The binder covers a patch of a bacterial NADH dehydrogenase where helices rich in aromatic and basic side chains meet several loops and a stretch of strand. It is a 64-residue minibinder that reaches this surface with its first and third helices, its connecting loops and its C-terminal tail. The structures and binding effects described here are all computed, and none of these binders has been made or assayed.

Target sequence: MDVQQAVQSRKSVRDFLDTPVSEATLRKVIETATRAPSGGNLQPWHLHVVTGDALARLKALMQEKVSKGFNEVPEYEIYPPKLQSPYRDRRFEIGELMYRQLDIPREDKVARFEWFKRNFEFFGAPVGLFCTVDDNMGPPQWSDLGMILQTIMLLLRAEGLDSCAQESWSVYPKTISEFLGLPEHRKVFTGMAIGYANPDSPVNQITSPRAPLEENVEFIN

Starting binder: MTEEKRQTLKSLLSFIKWYVKNFGLDAEKFKPTFDSIKSAIENNEDFLEDDSEDFDFILSPFNF

Predicted complex (target, then binder):
Amino acid sequence: MDVQQAVQSRKSVRDFLDTPVSEATLRKVIETATRAPSGGNLQPWHLHVVTGDALARLKALMQEKVSKGFNEVPEYEIYPPKLQSPYRDRRFEIGELMYRQLDIPREDKVARFEWFKRNFEFFGAPVGLFCTVDDNMGPPQWSDLGMILQTIMLLLRAEGLDSCAQESWSVYPKTISEFLGLPEHRKVFTGMAIGYANPDSPVNQITSPRAPLEENVEFIN
Amino acid sequence: MTEEKRQTLKSLLSFIKWYVKNFGLDAEKFKPTFDSIKSAIENNEDFLEDDSEDFDFILSPFNF
């Protein structure tokens, strides 16, 4: 698979087969992904790959936590307050596109919440990855985290694998920090579901739209 | 409604309150929604509502 094919086929998959992924494949992908650039070569990412019995324990823990409610303090803001157009419109559009594929109407908030909770099961994936970062890292280092995560996502496509990077895990930073045994000055940035996509699942057929090139890109000549 | 749905509705209320608190949304704007969910729980009634665009954002994907 060439780079263009990897980029064009990469999508957020939200329904996975339970087919195992070998540790050898995961090590190969992640080792190659460390070629991702970072400012000053700081390599500010810390990656935690969770599989097998550890993953089963995490999924059971999360089922209990979600049933008891939401009371943890976030370590960062996923979105700025008062999101405005065009960002507000784009966020609404992608949400409705997903729920249309799931056949869940807007008025059924309970069913939409049942779907949201599947984030904490990694959408059925046999592999969960966490990205963590030291709390003294600033915006350039957080941008570096995005670069390695995207590099991983592209390399997974070359192995016939799919993924979903998930900010939803930032809802439970204390729980995840304790589960992973993170040092005190470490923040949880995101999780990532990794596995083989269920090819028959309508939620995996989403083509997320992109703004026209001219809206975000200017050539100055 | 079933006890399972009732527990889901309690967890949903907890999530919405958590979201409003932590993402700087207007709690007074959400008070009718909180009260409607509480009333559905107390009266053992189904909850269906689509009159809040901000509620739609709360349940949008937290994914890249």

Each mutant is built on and compared with the baseline, the best design up to that point, beginning with the starting binder. Changes are always in the binder.

## Phe64→Gln

The binder's last residue, Phe64, rests against target Ala165, Glu167, Phe189 and Thr190, while its backbone hydrogen-bonds to Ser12 and Ala165. Glutamine here is predicted to leave binding about the same, and the baseline stands. Gln64 keeps the backbone bonds and loses touch with Phe189 and Thr190, but a new hydrogen bond to Glu167 may compensate.

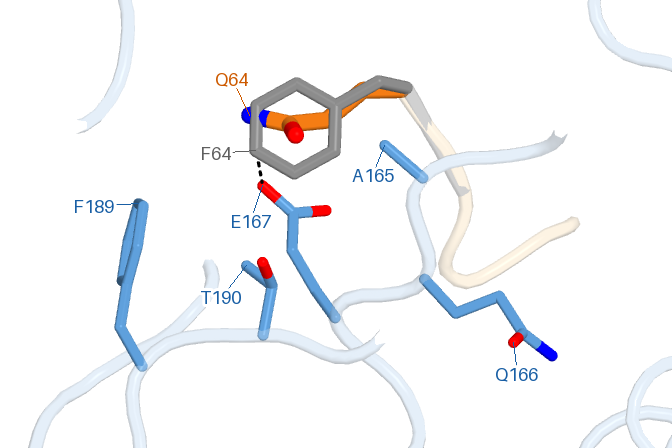
Phe64→Gln, with the old side chain in gray, the new one in orange, and target residues including Ala165, Glu167 and Phe189 in blue. Here and below, any dashes link polar atoms that lie close in one sampled model; some don't hold up in repeat predictions, and the text doesn't count them.

## Thr8→Asn

In the first helix, Thr8 touches and hydrogen-bonds to target Glu114. Changing it to asparagine has little predicted effect on binding. The amide keeps the hydrogen bond, adds another to target Lys117 and meets Phe113, but such polar bonds may gain little over bonds to water. Threonine stays.

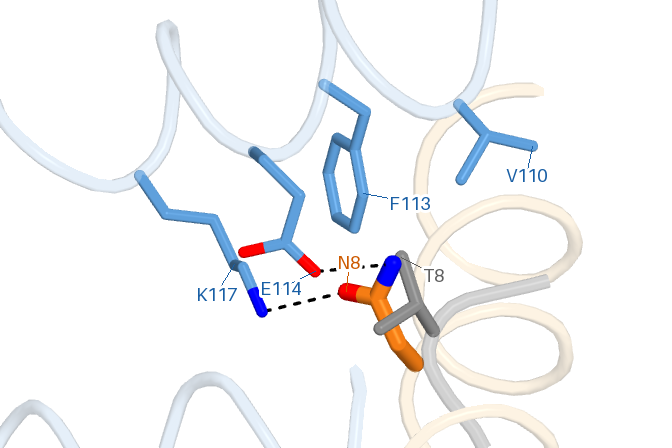
Thr8→Asn beside target Phe113, Glu114 and Lys117.

## Ser14→Arg and Glu49→Asp

Ser14, in the first helix, hydrogen-bonds to the backbone of target Phe70, and loop residue Glu49 pairs backbone to backbone with target Glu107. With arginine and aspartate in their places, predicted binding is essentially unchanged, and neither is kept. Arg14 gives up the Phe70 bond and only grazes the target, while Asp49 adds a backbone bond to target Lys109. Loss and gain may cancel, or both may be minor.

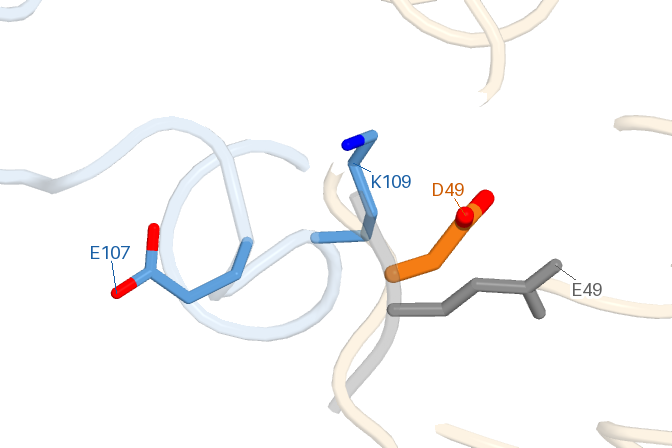
Glu49→Asp with target Glu107 and Lys109.

## Thr8→His and Pro61→Ala

This mutant replaces Thr8, the partner of target Glu114, along with tail residue Pro61, which lies against target Gly95 and Met98. The pair is predicted to diminish binding and is dropped. His8 touches target Val110 and Glu114 without the hydrogen bond, and Ala61 retains only Met98. The missing bond or a more flexible tail could be responsible, but the two cannot be separated.

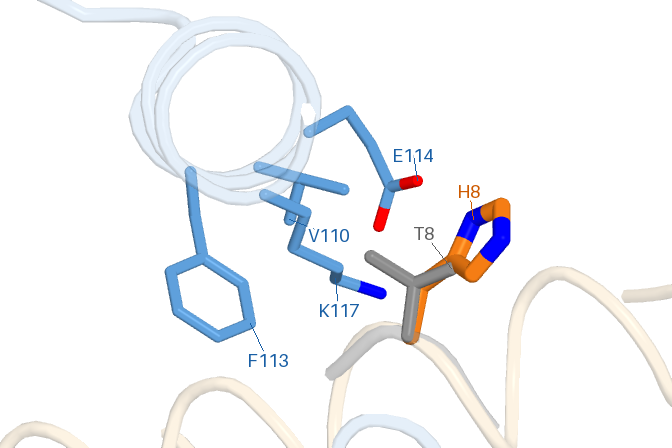
Thr8→His near target Val110, Phe113 and Glu114.

## Ser60→Asn

At the start of the tail, Ser60 hydrogen-bonds to target Arg91. Predicted binding holds steady with asparagine, so the baseline is retained. Asn60 bonds to the backbone of Arg91 and touches target Gly95, apparently trading one polar contact for another of similar worth.

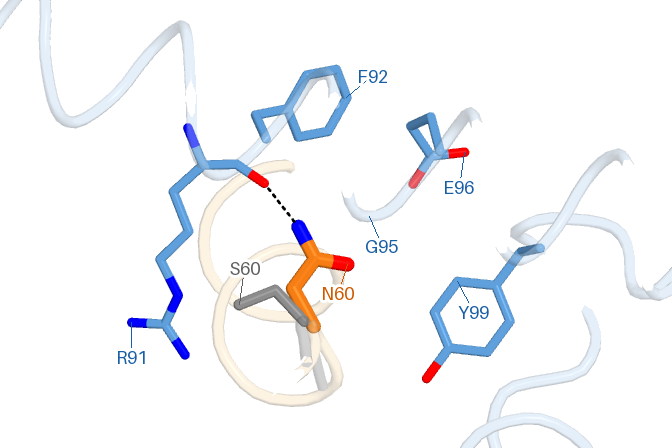
Ser60→Asn alongside target Arg91, Phe92 and Gly95.

## Ser60→His

The same serine, with its bond to target Arg91, now becomes histidine. This change is predicted to boost binding and enters the baseline. His60 lies against target Phe92, Gly95, Glu96 and Tyr99 and hydrogen-bonds to Glu96, although binder Pro61 loses contact with Gly95. The ring probably succeeds by covering more of the target helix than serine or asparagine can, while still offering a polar partner.

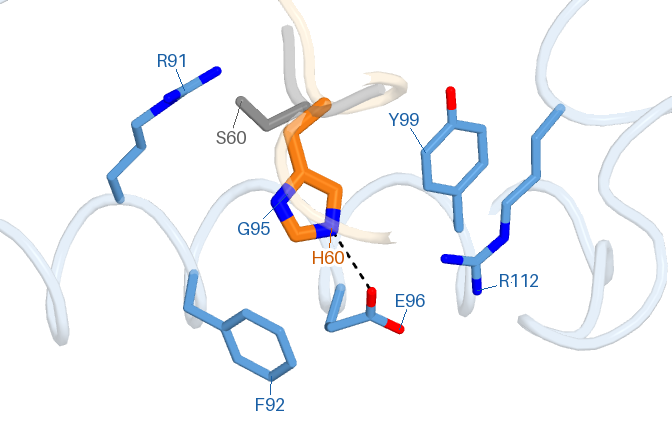
Ser60→His with target Phe92, Gly95, Glu96 and Tyr99.

## Phe64→Asn

Asparagine replaces the terminal phenylalanine, which in this baseline contacts target Ala165, Glu167 and Thr190. The change is predicted to diminish binding, and Phe64 remains. The backbone bonds survive, but packing shrinks to Ala165 alone. One methylene shorter than glutamine, asparagine makes no hydrogen bond to Glu167, which may be why it fails to make up for the ring.

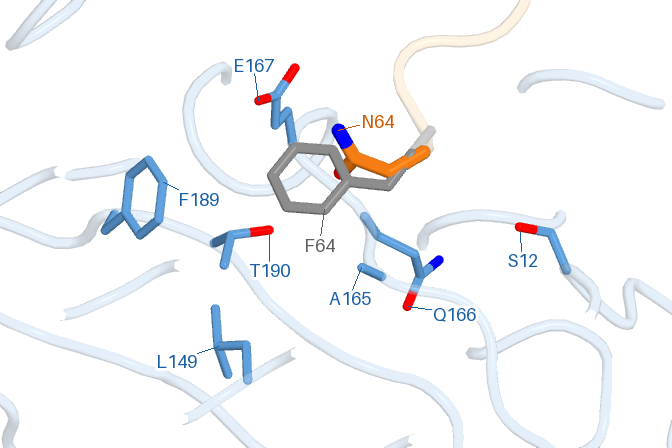
Phe64→Asn among target Ser12, Ala165, Glu167 and Thr190.

## Leu9→Ile

Leu9 of the first helix touches target Val110. Its isomer isoleucine makes no appreciable difference to predicted binding and is not adopted. Ile9 meets the same valine, as binder Leu12 now does, suggesting that this hydrophobic contact tolerates either branching pattern.

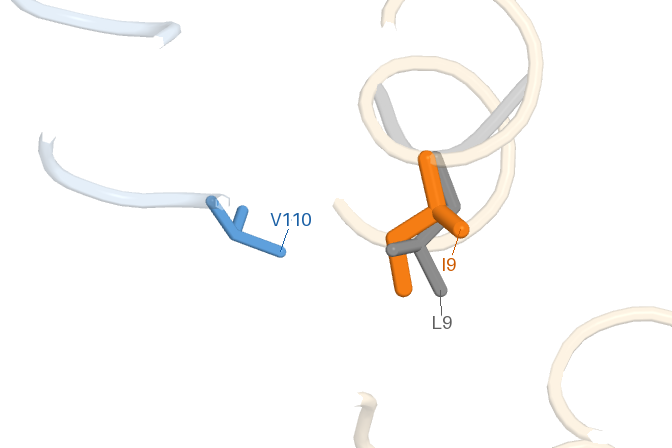
Leu9→Ile next to target Val110.

## Phe57→Asp and Asn63→Ile

Phe57, in the third helix, leans on target Arg88, Arg91 and Phe92. In the tail, Asn63 hydrogen-bonds to target Arg14 and Asn119 and touches Cys164. Replacing both is predicted to diminish binding, so the baseline holds. Asp57 exchanges aromatic packing for salt bridges to Arg88 and Arg91, while Ile63 lies along target Ala165 to Glu167 and hydrogen-bonds only through its backbone. Either exchange could account for the decline.

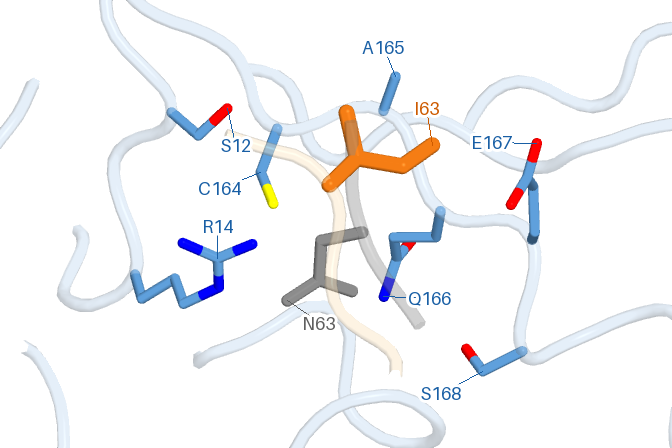
Asn63→Ile with target Ser12, Arg14 and Cys164 through Ser168.

## Leu12→Arg

Leu12, in the first helix, sits against target Phe113. Arginine at this position is predicted to diminish binding sharply and is discarded. It still reaches Phe113, but brings a positive charge close to target Lys109, and binder Tyr19 loses its bond to target Arg91. Charge repulsion at a hydrophobic contact is the likeliest cause.

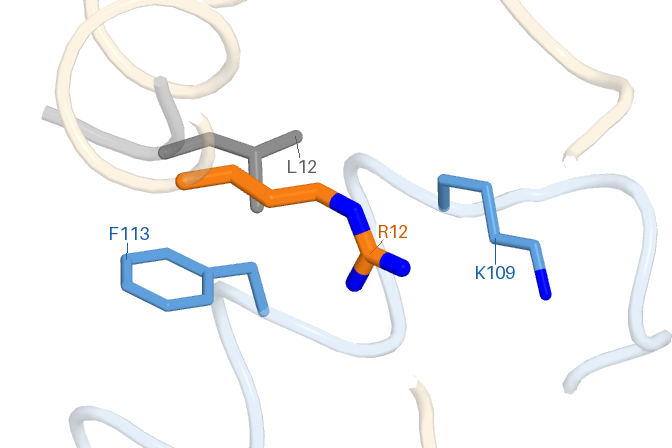
Leu12→Arg beside target Lys109 and Phe113.

## Glu49→Met

In the current baseline, loop residue Glu49 only brushes target Glu107. Methionine in its place is predicted to boost binding and is carried forward. The Met49 backbone hydrogen-bonds to target Glu107 and Lys109, and binder Leu48 gains contact with Glu107. Asp49 makes the same bonds without a net gain, though in a double mutant, so the benefit may come from removing negative charge near an acidic target loop.

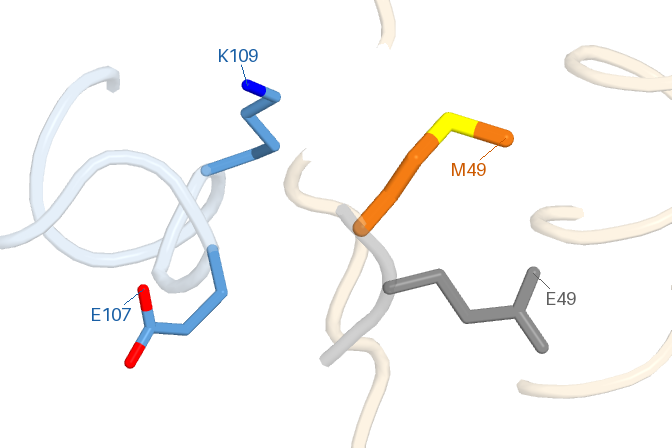
Glu49→Met near target Glu107 and Lys109.

## Asn63→Ile

Asn63, bonded to target Arg14 and Asn119, now changes to isoleucine alone. This is predicted to diminish binding greatly, and asparagine is kept. Ile63 contacts target Ala165 to Glu167 and has a backbone bond to Arg14, but none to Asn119. Binder Phe62 also loses its backbone pairing with target Glu167 and Ser168, which suggests that the asparagine holds the neighboring tail in register.

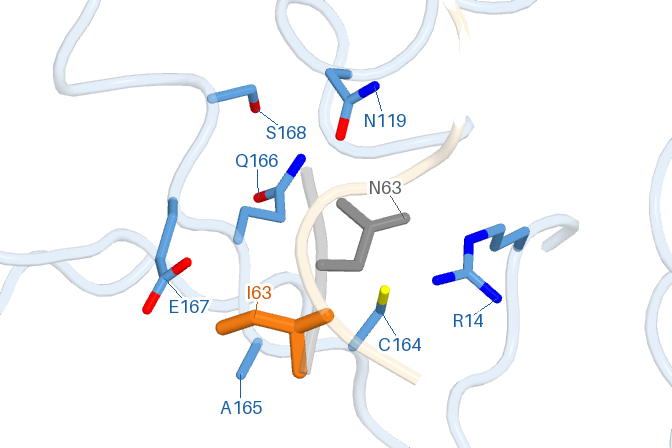
Asn63→Ile among target Arg14, Asn119, Glu167 and Ser168.

## Asn22→Tyr

Asn22, at the end of the first helix, touches target Pro74. The tyrosine mutant is predicted to bind about as well as the baseline and is set aside. Its ring extends the contact to target Val73, but the extra surface seems to be worth little.

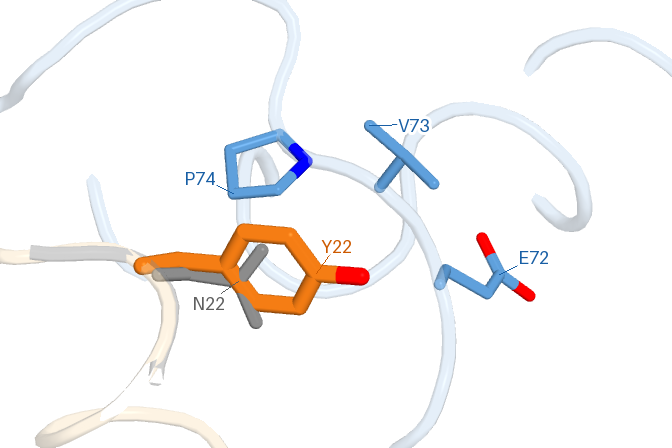
Asn22→Tyr alongside target Glu72, Val73 and Pro74.

## Asn22→Gln and Phe64→Asn

Here glutamine replaces Asn22 beside target Pro74, and asparagine replaces Phe64 against target Ala165, Glu167, Phe189 and Thr190. Together they are predicted to diminish binding, and neither is retained. Gln22 still touches Pro74, whereas Asn64 loses Phe189 and Thr190. Since Phe64→Asn is unfavorable by itself, it is the more probable cause.

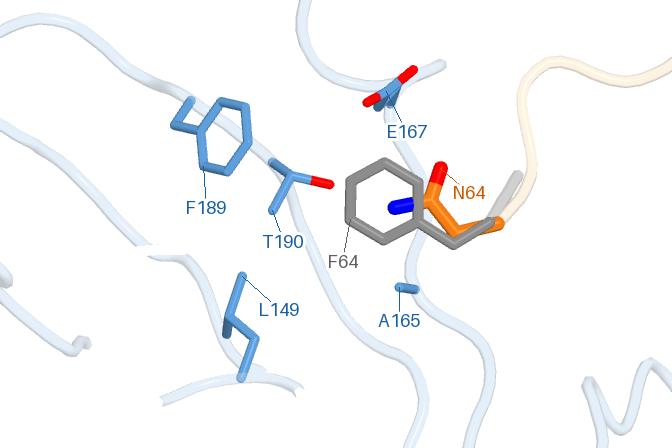
Phe64→Asn with target Ala165, Glu167, Phe189 and Thr190.

## Phe23→Trp

Just past the first helix, Phe23 contacts target Glu77. Enlarging it to tryptophan leaves predicted binding much as it is, and phenylalanine stays. The indole also reaches target Pro74 and Ile78, but, as at binder position 22, more bulk against this loop appears to bring no advantage.

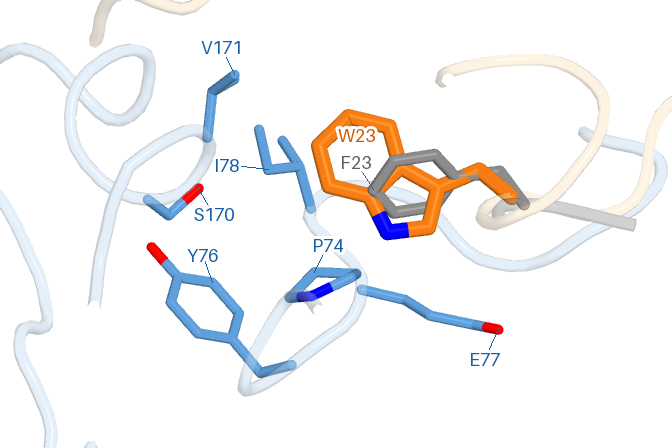
Phe23→Trp beside target Pro74, Glu77 and Ile78.

## Phe15→Ile and Asn63→Asp

Phe15 of the first helix nestles among target Phe70, Phe113 and Phe116, while Asn63 links target Arg14 and Asn119. The double change is predicted to diminish binding and is not kept. Ile15 touches the same rings, and Asp63 forms a salt bridge with Arg14 but loses the Asn119 bond. Aspartate's lack of a side-chain hydrogen-bond donor may matter, as may isoleucine's smaller surface.

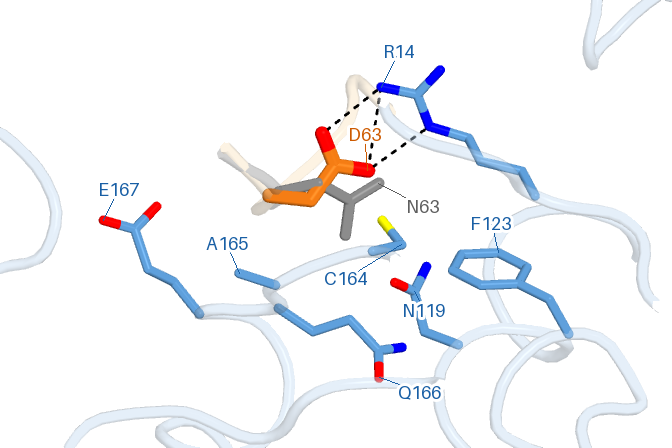
Asn63→Asp near target Arg14, Asn119 and Cys164.

## Ser11→Gln and Asp51→Gly

Ser11, in the first helix, hydrogen-bonds to the backbone of target Val66 and touches Phe113, while loop residue Asp51 scarcely reaches target Arg106. Changing the two is predicted to boost binding, and both changes join the baseline. Gln11 spans target Val66, Ser67 and Phe113 and bonds to Lys117, and the Gly51 backbone bonds to target Lys109. Glutamine's reach, glycine's flexibility or the removal of a charge near the acidic target loop could each contribute.

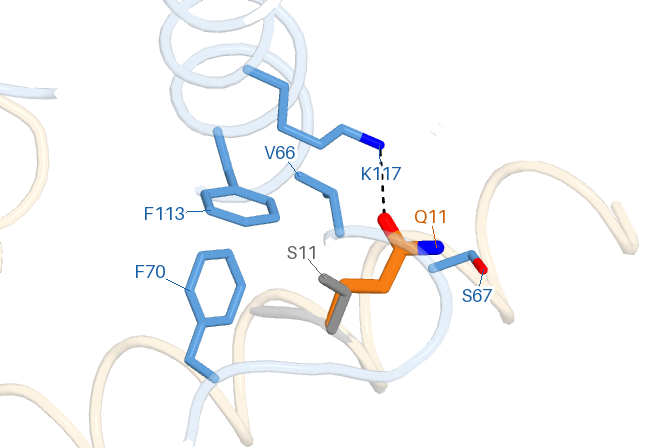
Ser11→Gln among target Val66, Ser67, Phe113 and Lys117.

## Phe23→Leu and Asn63→Trp

Phe23 now rests on target Pro74 and Glu77, and Asn63 still bonds to target Arg14 and Asn119. Leucine and tryptophan in their places are predicted to diminish binding, leaving the baseline intact. Leu23 merely skims target Pro81. Trp63 loses the Asn119 bond, and binder Phe62 again loses its backbone pairing. The resemblance to Asn63→Ile points toward the tail, although the leucine may share responsibility.

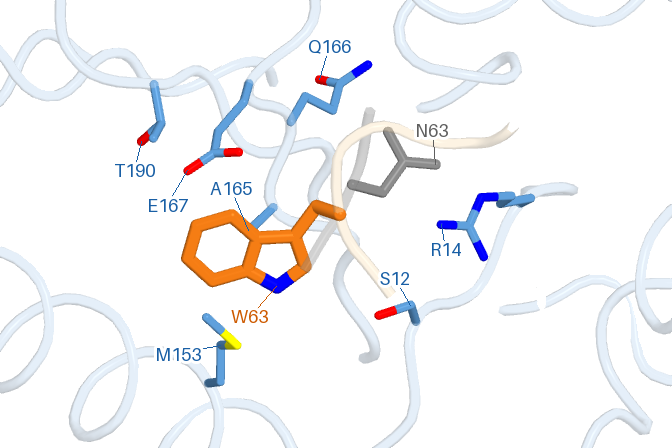
Asn63→Trp with target Arg14, Ala165 and Glu167.

## What the target favors

The best design overall carries Ser11→Gln, Glu49→Met, Asp51→Gly and Ser60→His. Together these are predicted to boost binding greatly over the starting binder, and the interface is modelled with confidence.

Final binder: MTEEKRQTLKQLLSFIKWYVKNFGLDAEKFKPTFDSIKSAIENNEDFLMDGSEDFDFILHPFNF

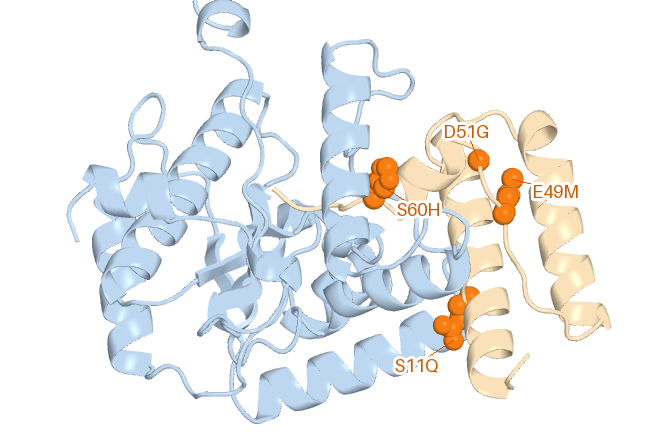
The final complex, with the target in pale blue, the binder in pale orange and the side chains that differ from the start as orange spheres.

The predictions favor a tail whose backbone pairs with target Ala165, Glu167 and Ser168. Binder position 63 is best left as asparagine, bridging target Arg14 and Asn119. Every mutant that replaces it fares worse, though only isoleucine is examined alone. Position 64 accepts phenylalanine or glutamine, while the shorter asparagine is disfavored. At position 60, histidine offers the preferred mix of packing and hydrogen bonding.

In the first helix, the favored design presents a hydrophobic face of Leu12, Phe15 and Trp18 to the patch around target Phe70 and Phe113. Arginine at position 12, beside target Lys109, is to be avoided. Glutamine at 11 is favored in company with glycine at 51, whereas larger rings at 22 and 23 add no predicted benefit.

Elsewhere, the predictions suggest matching charge to the local surface. The binder loop facing target Glu107 does better with uncharged methionine at 49, and hydrogen-bonds through its backbone. The third helix retains Phe57 against target Arg88, Arg91 and Phe92. Its acidic Glu53, Asp54 and Asp56, which no mutant probes, supply modelled salt bridges to target Arg88, Arg106 and Lys109.